# Reshaping a nanobody against a phage protein

The target, a phage protein from Pseudomonadaceae: MATVTKITLNGQNHYNFGSECSEADAEGYREWIAQELAENFPGAEIEINEADSTYSVVVEIDDESYYDEARGLKDDVNVFCIDAWDRCPWDWVS

The starting nanobody: QVQLVETGGGLVQPGGSLRLSCTASGFTSDNPLLTWYRQAPGKQRELVAVIDYRDGNANYTDSVRGRFTISRDNTKNMVYLQMNSLKPEDTAVYYCNVFKDKSWGQGTQVTVSS

Here is the predicted structure of the unmutated complex.
């Protein structure tokens, strides 16, 4: 059985989010997505990086030898992050 | 400006196959994710699959994993969605997009019906 132990979401800054996104918007999103990930992947350590890098998601799993299960977990995390962007209410700033 | 054109939709029987194509032009490398979404009548648009054009890594939702395959041809600025073992529940308008882009094309209709 494989379990997600850590999720690292990179490139979470206003430069990467687009010209309409302020630093306040980006800070709000980082806080919001960290909570969303913690709630949906309990037990995983969550790291949200604002450093100036390109978008990426790193999923650490305790036992990669369960290949199909591990691939499914990586899919789940990646899809969740993409859906979260579309689902985000953006209601903490204006 | 990103310009996205979806083609390849049609009417197919359950268990059938279709291959959707998306021509992508004008995108930047800031967001390397190319996506397929779908929207059934009366439902919200939902993600189906994503591919990172840098390395070809792909991710899928549970409902299509094992049946659909997303792929790319960077030499032609093309992204494909191979759809096998189609079910009536797959009936929707399919859209391709670049992650975080808020502009949508007209999409291509896929209808799975006996």
């Amino acid at each position: 059985m494989a379990t997600v132990t850590k999720i690292t979401l990179n490139g979470q800054n206003h430069y990467n989010f687009g010209s309409e996104c302020s630093e306040a918007d980006a800070e709000g999103y980082r806080e919001w997505i960290a909570q969303e990930l913690a709630e949906n992947f309990p037990g995983a350590e969550i790291e949200i990086n604002e450093a100036d890098s390109t978008y990426s998601v790193v999923v650490e799993i305790d036992d990669e030898s369960y290949y199909d299960e591990a691939r499914g977990l990586k899919d789940d995390v990646n899809v969740f992050c993409i859906d979260a962007w579309d689902r985000c209410p953006w209601d903490w700033v204006s | 400006q990103v310009q996205l054109v979806e083609t390849g939709g049609g009417l197919v029987q359950p268990g059938g196959s279709l291959r959707l194509s998306c021509t992508a032009s004008g995108f930047t490398s800031d967001n390397p994710l190319l996506t397929w979404y779908r929207q059934a009548p009366g439902k919200q648009r939902e993600l189906v699959a994503v591919i990172d054009y840098r390395d070809g890594n792909a991710n899928y939702t549970d409902s299509v994993r094992g049946r659909f395959t997303i792929s790319r041809d960077n030499t032609k600025n093309m992204v494909y969605l191979q759809m096998n073992s189609l079910k009536p529940e797959d009936t929707a308008v399919y859209y391709c997009n670049v992650f975080k882009d808020k502009s949508w094309g007209q999409g291509t209709q896929v209808t799975v019906s006996s």

The site is mostly helical. One stretch of the target presents acidic Asp75, Asp76 and Asp86, polar Asn78, and hydrophobic Val79, Ile82 and Trp85, while a loop adds Thr54 and Tyr55. Numbering runs sequentially along each chain, not by an antibody scheme.

Every structure and outcome here is computed, not measured. Each trial swaps residues in the nanobody and is compared with the parent, the best design so far.

## Trial 1: Arginine in place of Lys100

Lys100, in CDR3, rests against the target's Trp85. If built, would the arginine variant outbind the parent?

Prediction: Most likely, yes, and it becomes the new parent.

Arg100 keeps the Trp85 contact and also meets the target's Phe17 and hydrogen-bonds to its Gln12. Arginine's flat guanidinium group probably helps by combining aromatic packing with hydrogen bonding.

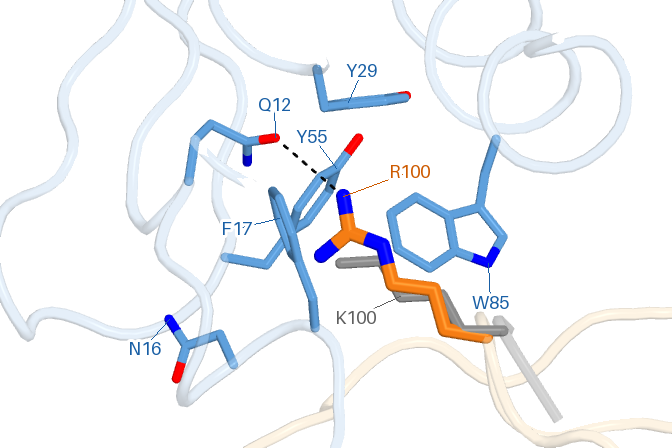
Arginine (new, orange) in place of Lys100 (old, gray), with target residues in blue, including Gln12, Phe17 and Trp85. These views use one predicted model apiece and draw its polar contacts as dashes; the text goes by what most predictions agree on, which may be fewer bonds.

## Trial 2: Methionine in place of Phe99

Phe99, also in CDR3, nestles against the target's Tyr55, Ile82 and Trp85. Does methionine make a stronger binder or a weaker one?

Prediction: A far weaker one.

The model finds no reliable binding arrangement. Methionine is hydrophobic, but a flexible chain is probably a poor substitute for a rigid ring here.

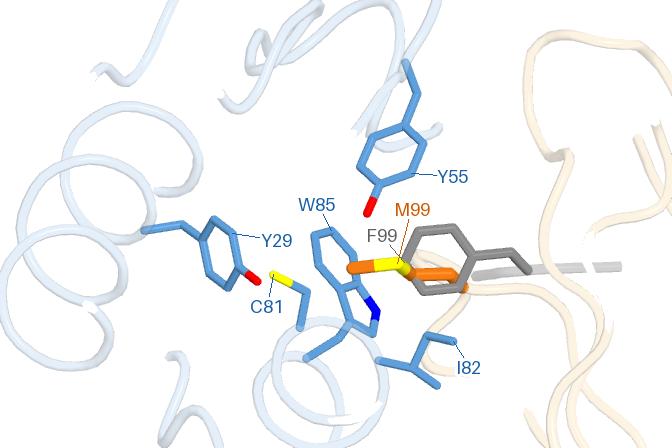
Methionine in place of Phe99, near the target's Tyr55, Ile82 and Trp85.

## Trial 3: Tyrosine in place of Phe99

Tyrosine adds a hydroxyl to the ring that touches the target's Tyr55, Ile82 and Trp85. Does it undermine what the parent does well?

Prediction: Yes, it weakens binding.

Tyr99 touches the same residues, so the contacts don't explain the loss. The hydroxyl may be awkward to accommodate in nonpolar surroundings.

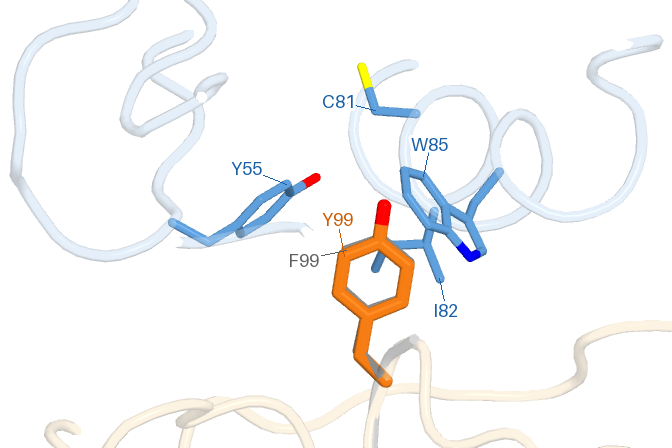
Tyrosine in place of Phe99, with the target's Tyr55, Ile82 and Trp85.

## Trial 4: Glutamine in place of Asn59

Asn59, in CDR2, hydrogen-bonds to the target's Asp75 and lies against both it and Asn78. Would glutamine help or hurt?

Prediction: Hurt, and badly.

Gln59 touches both residues but loses the hydrogen bond. Bonds from the nanobody's Tyr60 backbone to the target's Asp75, and from its Arg54 to the target's Thr54, also vanish. The longer side chain likely misplaces the amide.

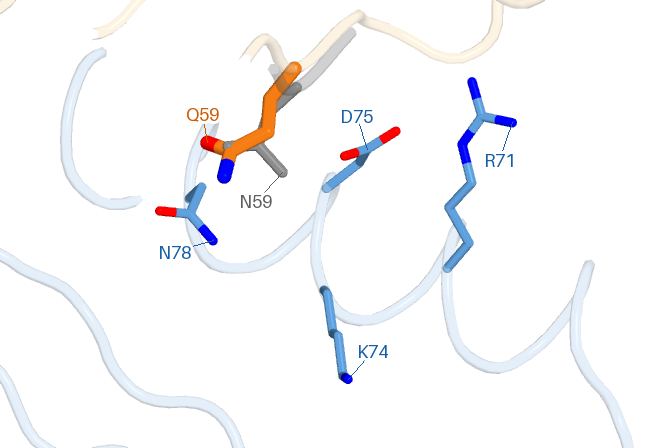
Glutamine in place of Asn59, beside the target's Asp75 and Asn78.

## Trial 5: Glutamine in place of Asn59, threonine in place of Arg100

In the parent, Asn59 bonds to the target's Asp75, while Arg100 reaches its Gln12, Phe17 and Trp85. Does this pair of swaps strengthen binding?

Prediction: No, binding gets much weaker.

No dependable complex emerges. Glutamine is already costly alone, and threonine probably lacks arginine's reach, though its share cannot be separated.

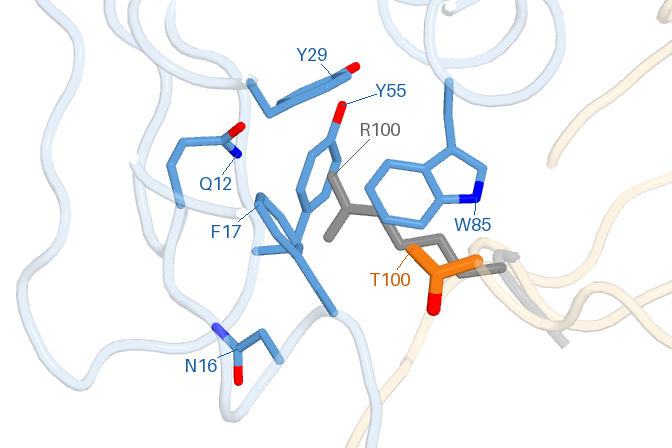
Threonine in place of Arg100, near the target's Gln12, Phe17 and Trp85.

## Trial 6: Phenylalanine in place of Asn59, methionine in place of Phe99

Asn59 meets the target's Asp75 and Asn78, and Phe99 its Tyr55, Ile82 and Trp85. Do these swaps affect binding at all?

Prediction: Yes, they weaken it sharply.

Phe59 cannot hydrogen-bond to Asp75, and Met99 misses Trp85. The nanobody's Tyr60 and Thr61 lose their holds on the target's Asp75 and Val79, while Arg100 switches its bond from the target's Gln12 to the Asn16 backbone. Either swap could contribute.

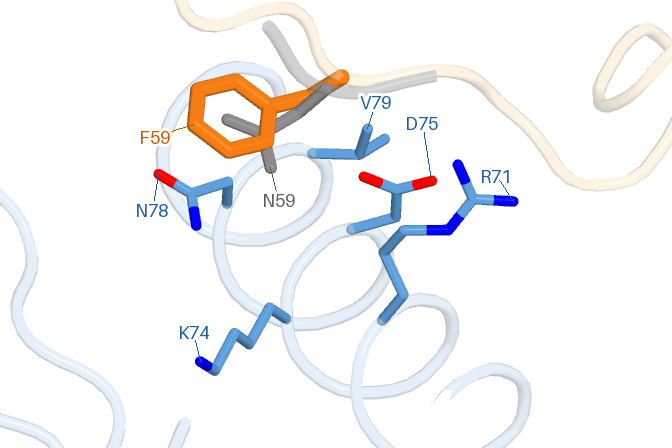
Phenylalanine in place of Asn59, with the target's Asp75, Asn78 and Val79.

## Trial 7: Arginine in place of Pro32, glutamate in place of Leu33

In CDR1, Pro32 grazes the target's Tyr55, and Leu33 leans on its Tyr55 and Ile82. Would this variant beat the parent?

Prediction: Probably not; it falls far short.

Its placement on the target is uncertain. Charges may be unwelcome beside this hydrophobic patch, and losing proline could loosen the loop.

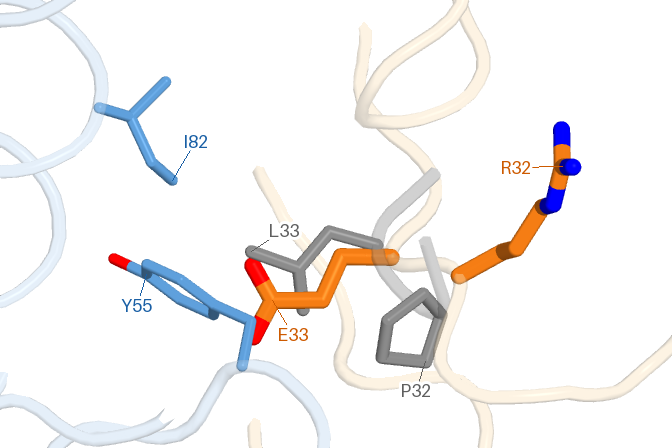
Arginine in place of Pro32 and glutamate in place of Leu33, laid onto the parent's pose near the target's Tyr55 and Ile82.

## Trial 8: Glycine in place of Arg54, lysine in place of Arg100

Arg54, in CDR2, hydrogen-bonds to the target's Thr54 and Tyr55 backbone; Arg100 engages its Gln12, Phe17 and Trp85. Is the variant stronger or weaker?

Prediction: Weaker.

Gly54 makes no lasting contact, Lys100 keeps only Trp85, and the nanobody's Leu33 slips off the target's Ile82. Undoing the first trial's gain could account for the decline, so glycine's cost is unclear.

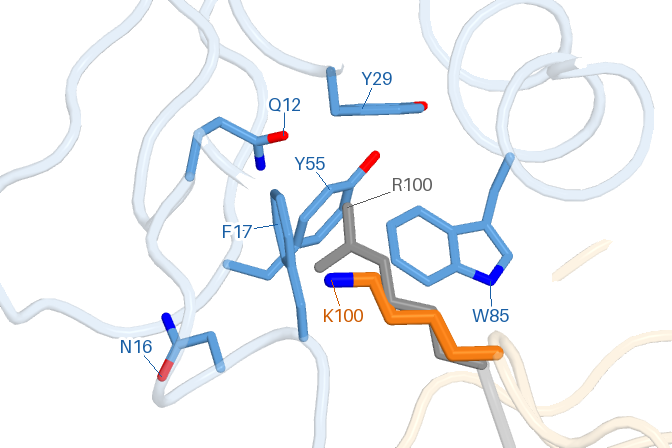
Lysine in place of Arg100, near the target's Gln12, Phe17 and Trp85.

## Trial 9: Leucine in place of Phe99, glutamine in place of Arg100

These CDR3 neighbors both touch the target's Trp85, among other residues. Does swapping them undermine the parent?

Prediction: Yes, severely.

The model cannot place the nanobody with any assurance. Losing both the ring and the guanidinium plausibly strips away the grip around Trp85, but neither swap is isolated.

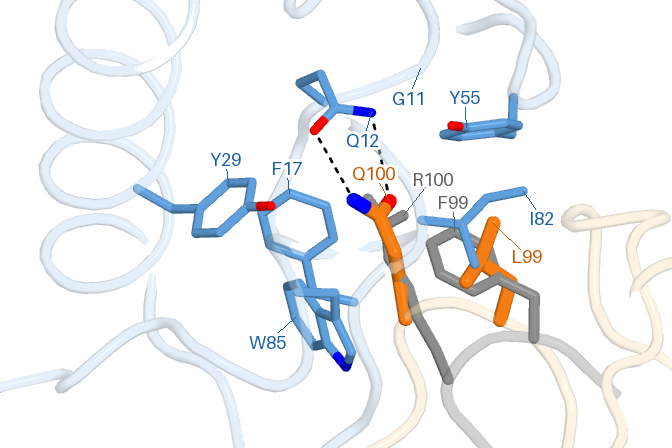
Leucine in place of Phe99 and glutamine in place of Arg100, near the target's Phe17, Tyr55, Ile82 and Trp85.

## Trial 10: Glycine in place of Arg100

Glycine removes the side chain that spans the target's Gln12, Phe17 and Trp85. Does that help or hurt?

Prediction: It hurts a great deal.

No convincing bound structure appears. With only this position changed, its long side chain looks important, although glycine may also make CDR3 floppier.

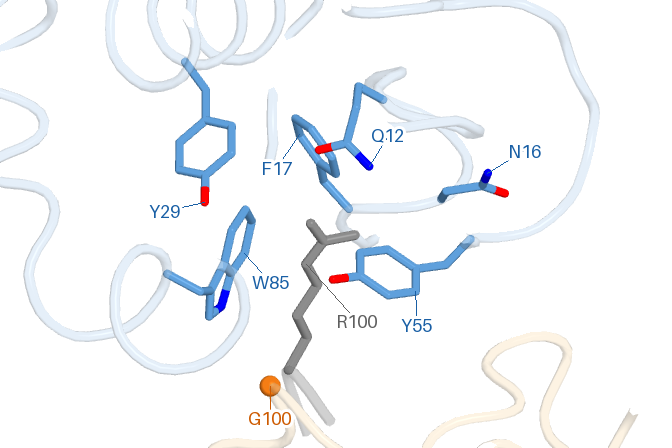
Glycine in place of Arg100, laid onto the parent's pose near the target's Gln12, Phe17 and Trp85.

## Trial 11: Leucine in place of Val50, threonine in place of Asn59

In CDR2, Val50 sits against the target's Ile82, and Asn59 bonds to its Asp75. Do these swaps strengthen binding?

Prediction: No, binding gets weaker.

Leu50 only brushes Ile82, and Thr59 touches Asp75 and Asn78 without the hydrogen bond. The nanobody's Leu33 also leaves Ile82, and its Arg65 loses a salt bridge to the target's Asp76. Both swaps may disturb the fit along the helix.

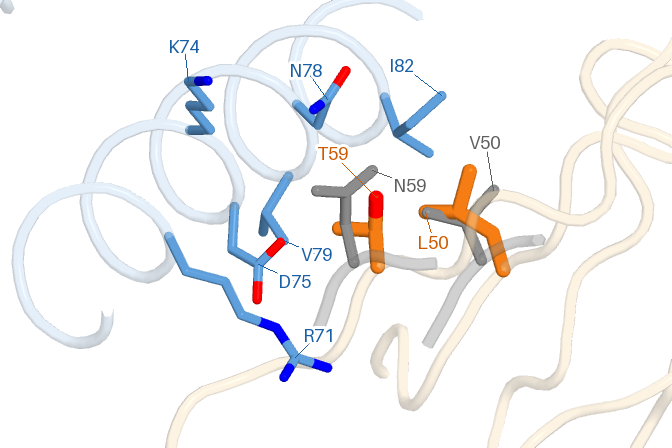
Leucine in place of Val50 and threonine in place of Asn59, with the target's Asp75, Asn78 and Ile82.

## Trial 12: Asparagine in place of Ser29

Ser29, in CDR1, just skims the target's Thr54. Does asparagine do anything to binding?

Prediction: Not really; it is about neutral, and the parent stays.

Asn29 has no persistent partner on the target. This position probably lies too far toward the rim for a modest polar swap to matter.

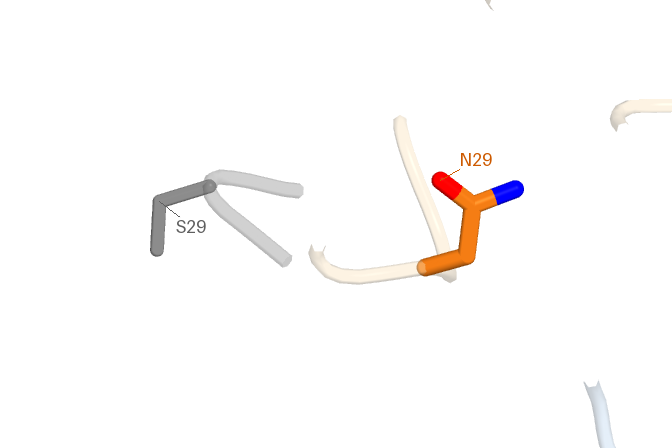
Asparagine in place of Ser29, with the old binder laid onto the new pose and no target residue close enough to draw.

## Trial 13: Threonine in place of Phe99

Threonine is smaller and more polar than the ring facing the target's Tyr55, Ile82 and Trp85. Would this variant outbind the parent?

Prediction: Probably not; it trails by a wide margin.

The modelled complex is unreliable. Threonine likely leaves much of the hydrophobic patch uncovered.

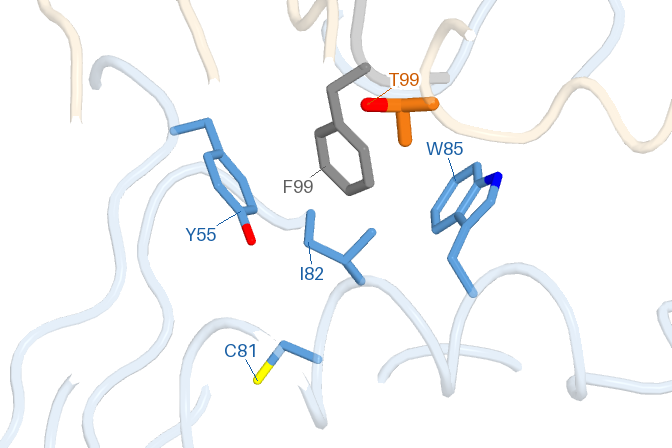
Threonine in place of Phe99, near the target's Tyr55, Ile82 and Trp85.

## Trial 14: Aspartate in place of Asn59

Aspartate keeps the shape of Asn59, which bonds to the target's Asp75, but adds a negative charge. Is the result a stronger binder or a weaker one?

Prediction: A much weaker one.

Asp59 gains a hydrogen bond to the target's Asn78 but loses the one to Asp75, which probably now repels it. The nanobody's Tyr60 and Thr61 also let go of the target's Asp75 and Val79.

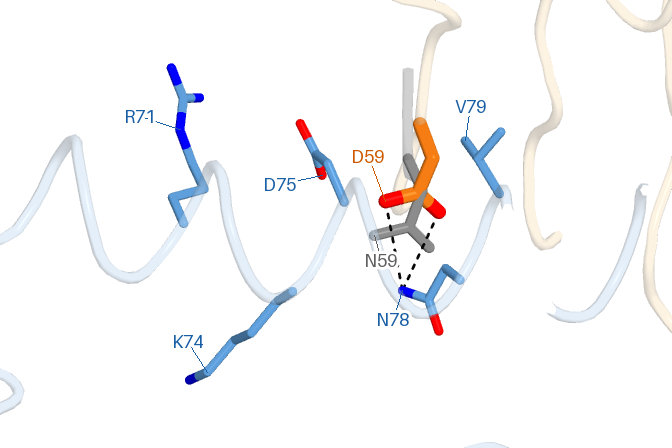
Aspartate in place of Asn59, beside the target's Asp75, Asn78 and Val79.

## Trial 15: Phenylalanine in place of Val50

Val50 makes a compact contact with the target's Ile82. Does a large ring here undermine the parent?

Prediction: Yes, binding weakens.

Phe50 spreads across the target's Asn78, Val79 and Ile82, and the nanobody's Asn31 gains a bond to the target's Asn16 backbone. Yet the Tyr60 backbone bond to Asp75 disappears, suggesting that the bulk shifts the nanobody out of its preferred fit.

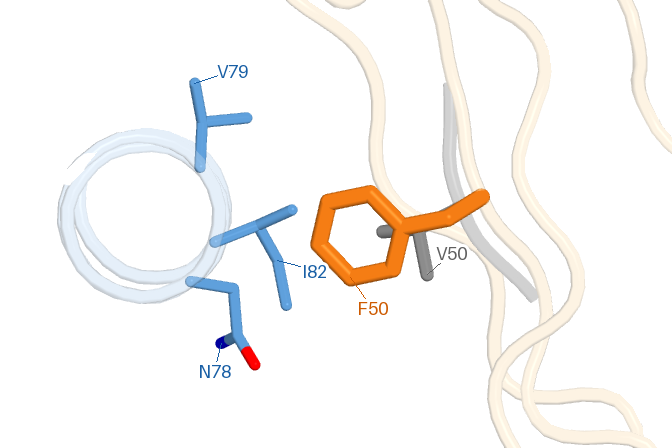
Phenylalanine in place of Val50, with the target's Asn78, Val79 and Ile82.

## Trial 16: Glutamate in place of Leu33

Leu33 touches the target's Tyr55 and Ile82, and this time Pro32 stays. Would glutamate help or hurt?

Prediction: Hurt, considerably.

No trustworthy arrangement is found, so glutamate alone could explain trial 7. Burying a negative charge against a hydrophobic patch on an acidic target is probably expensive.

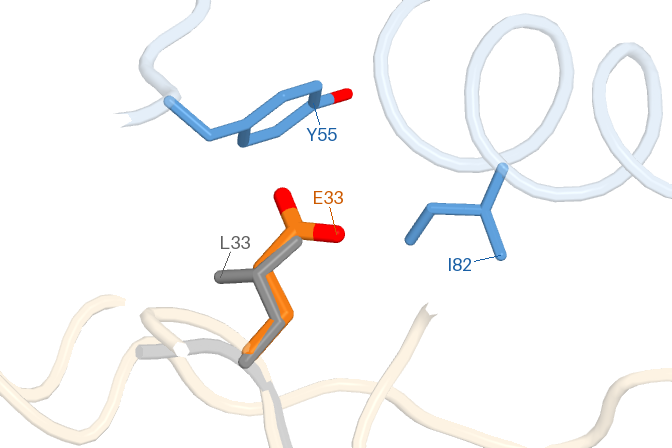
Glutamate in place of Leu33, laid onto the parent's pose near the target's Tyr55 and Ile82.

## Trial 17: Threonine in place of Leu33, glutamate in place of Lys102

Leu33 lies against the target's Tyr55 and Ile82, while Lys102, in CDR3, has no regular target contact. Do these swaps strengthen binding?

Prediction: Yes, and both are carried forward.

Thr33 keeps Tyr55 but gives up Ile82, and Glu102 makes no sustained contact. The nanobody's Asn31 now bonds to the target's Thr54, while its Arg54 loses the bonds to that loop. A smaller residue at 33 may let CDR1 settle differently, but the contacts don't clearly explain the gain, and neither swap can take sole credit.

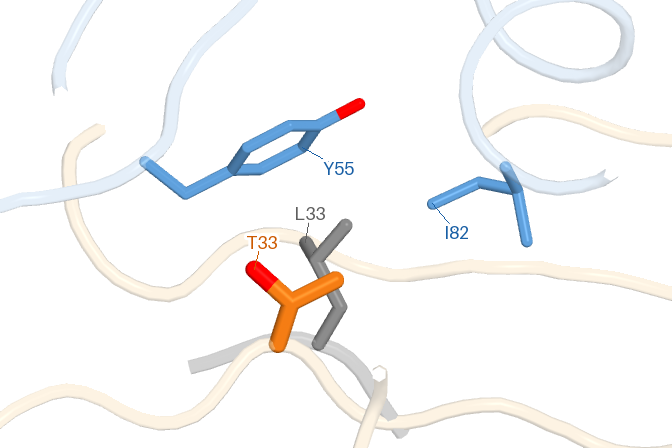
Threonine in place of Leu33, with the target's Tyr55 and Ile82.

## The final design

The best design carries Thr33, Arg100 and Glu102. It is predicted to bind far better than the start, with a confidently modelled interface.

Its sequence: QVQLVETGGGLVQPGGSLRLSCTASGFTSDNPTLTWYRQAPGKQRELVAVIDYRDGNANYTDSVRGRFTISRDNTKNMVYLQMNSLKPEDTAVYYCNVFRDESWGQGTQVTVSS

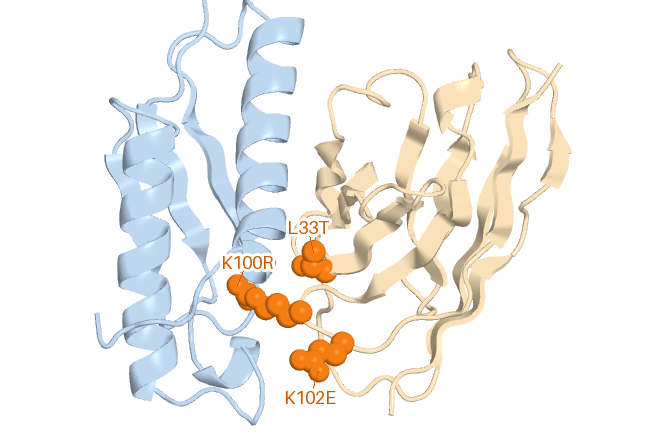
The final complex, with the target pale blue, the nanobody pale orange and side chains that differ from the start as orange spheres.

## What this target wants

The predictions favor phenylalanine at nanobody position 99, covering the target's Tyr55, Ile82 and Trp85, and arginine at 100, reaching its Gln12, Phe17 and Trp85. At 59 they favor asparagine, whose short, neutral amide bonds to the target's Asp75.

Compact valine suits position 50, and an uncharged residue suits 33, with threonine doing best when paired with Glu102. The nanobody's framework supports these contacts: Leu47 and Thr61 meet the target's Val79, the Tyr60 backbone bonds to Asp75, and Arg65 forms salt bridges with Asp75 and Asp76. None of those framework residues is varied here.

The predictions argue against negative charge at 33 or 59, extra bulk at 50, losing or hydroxylating the ring at 99, and shortening the side chain at 100.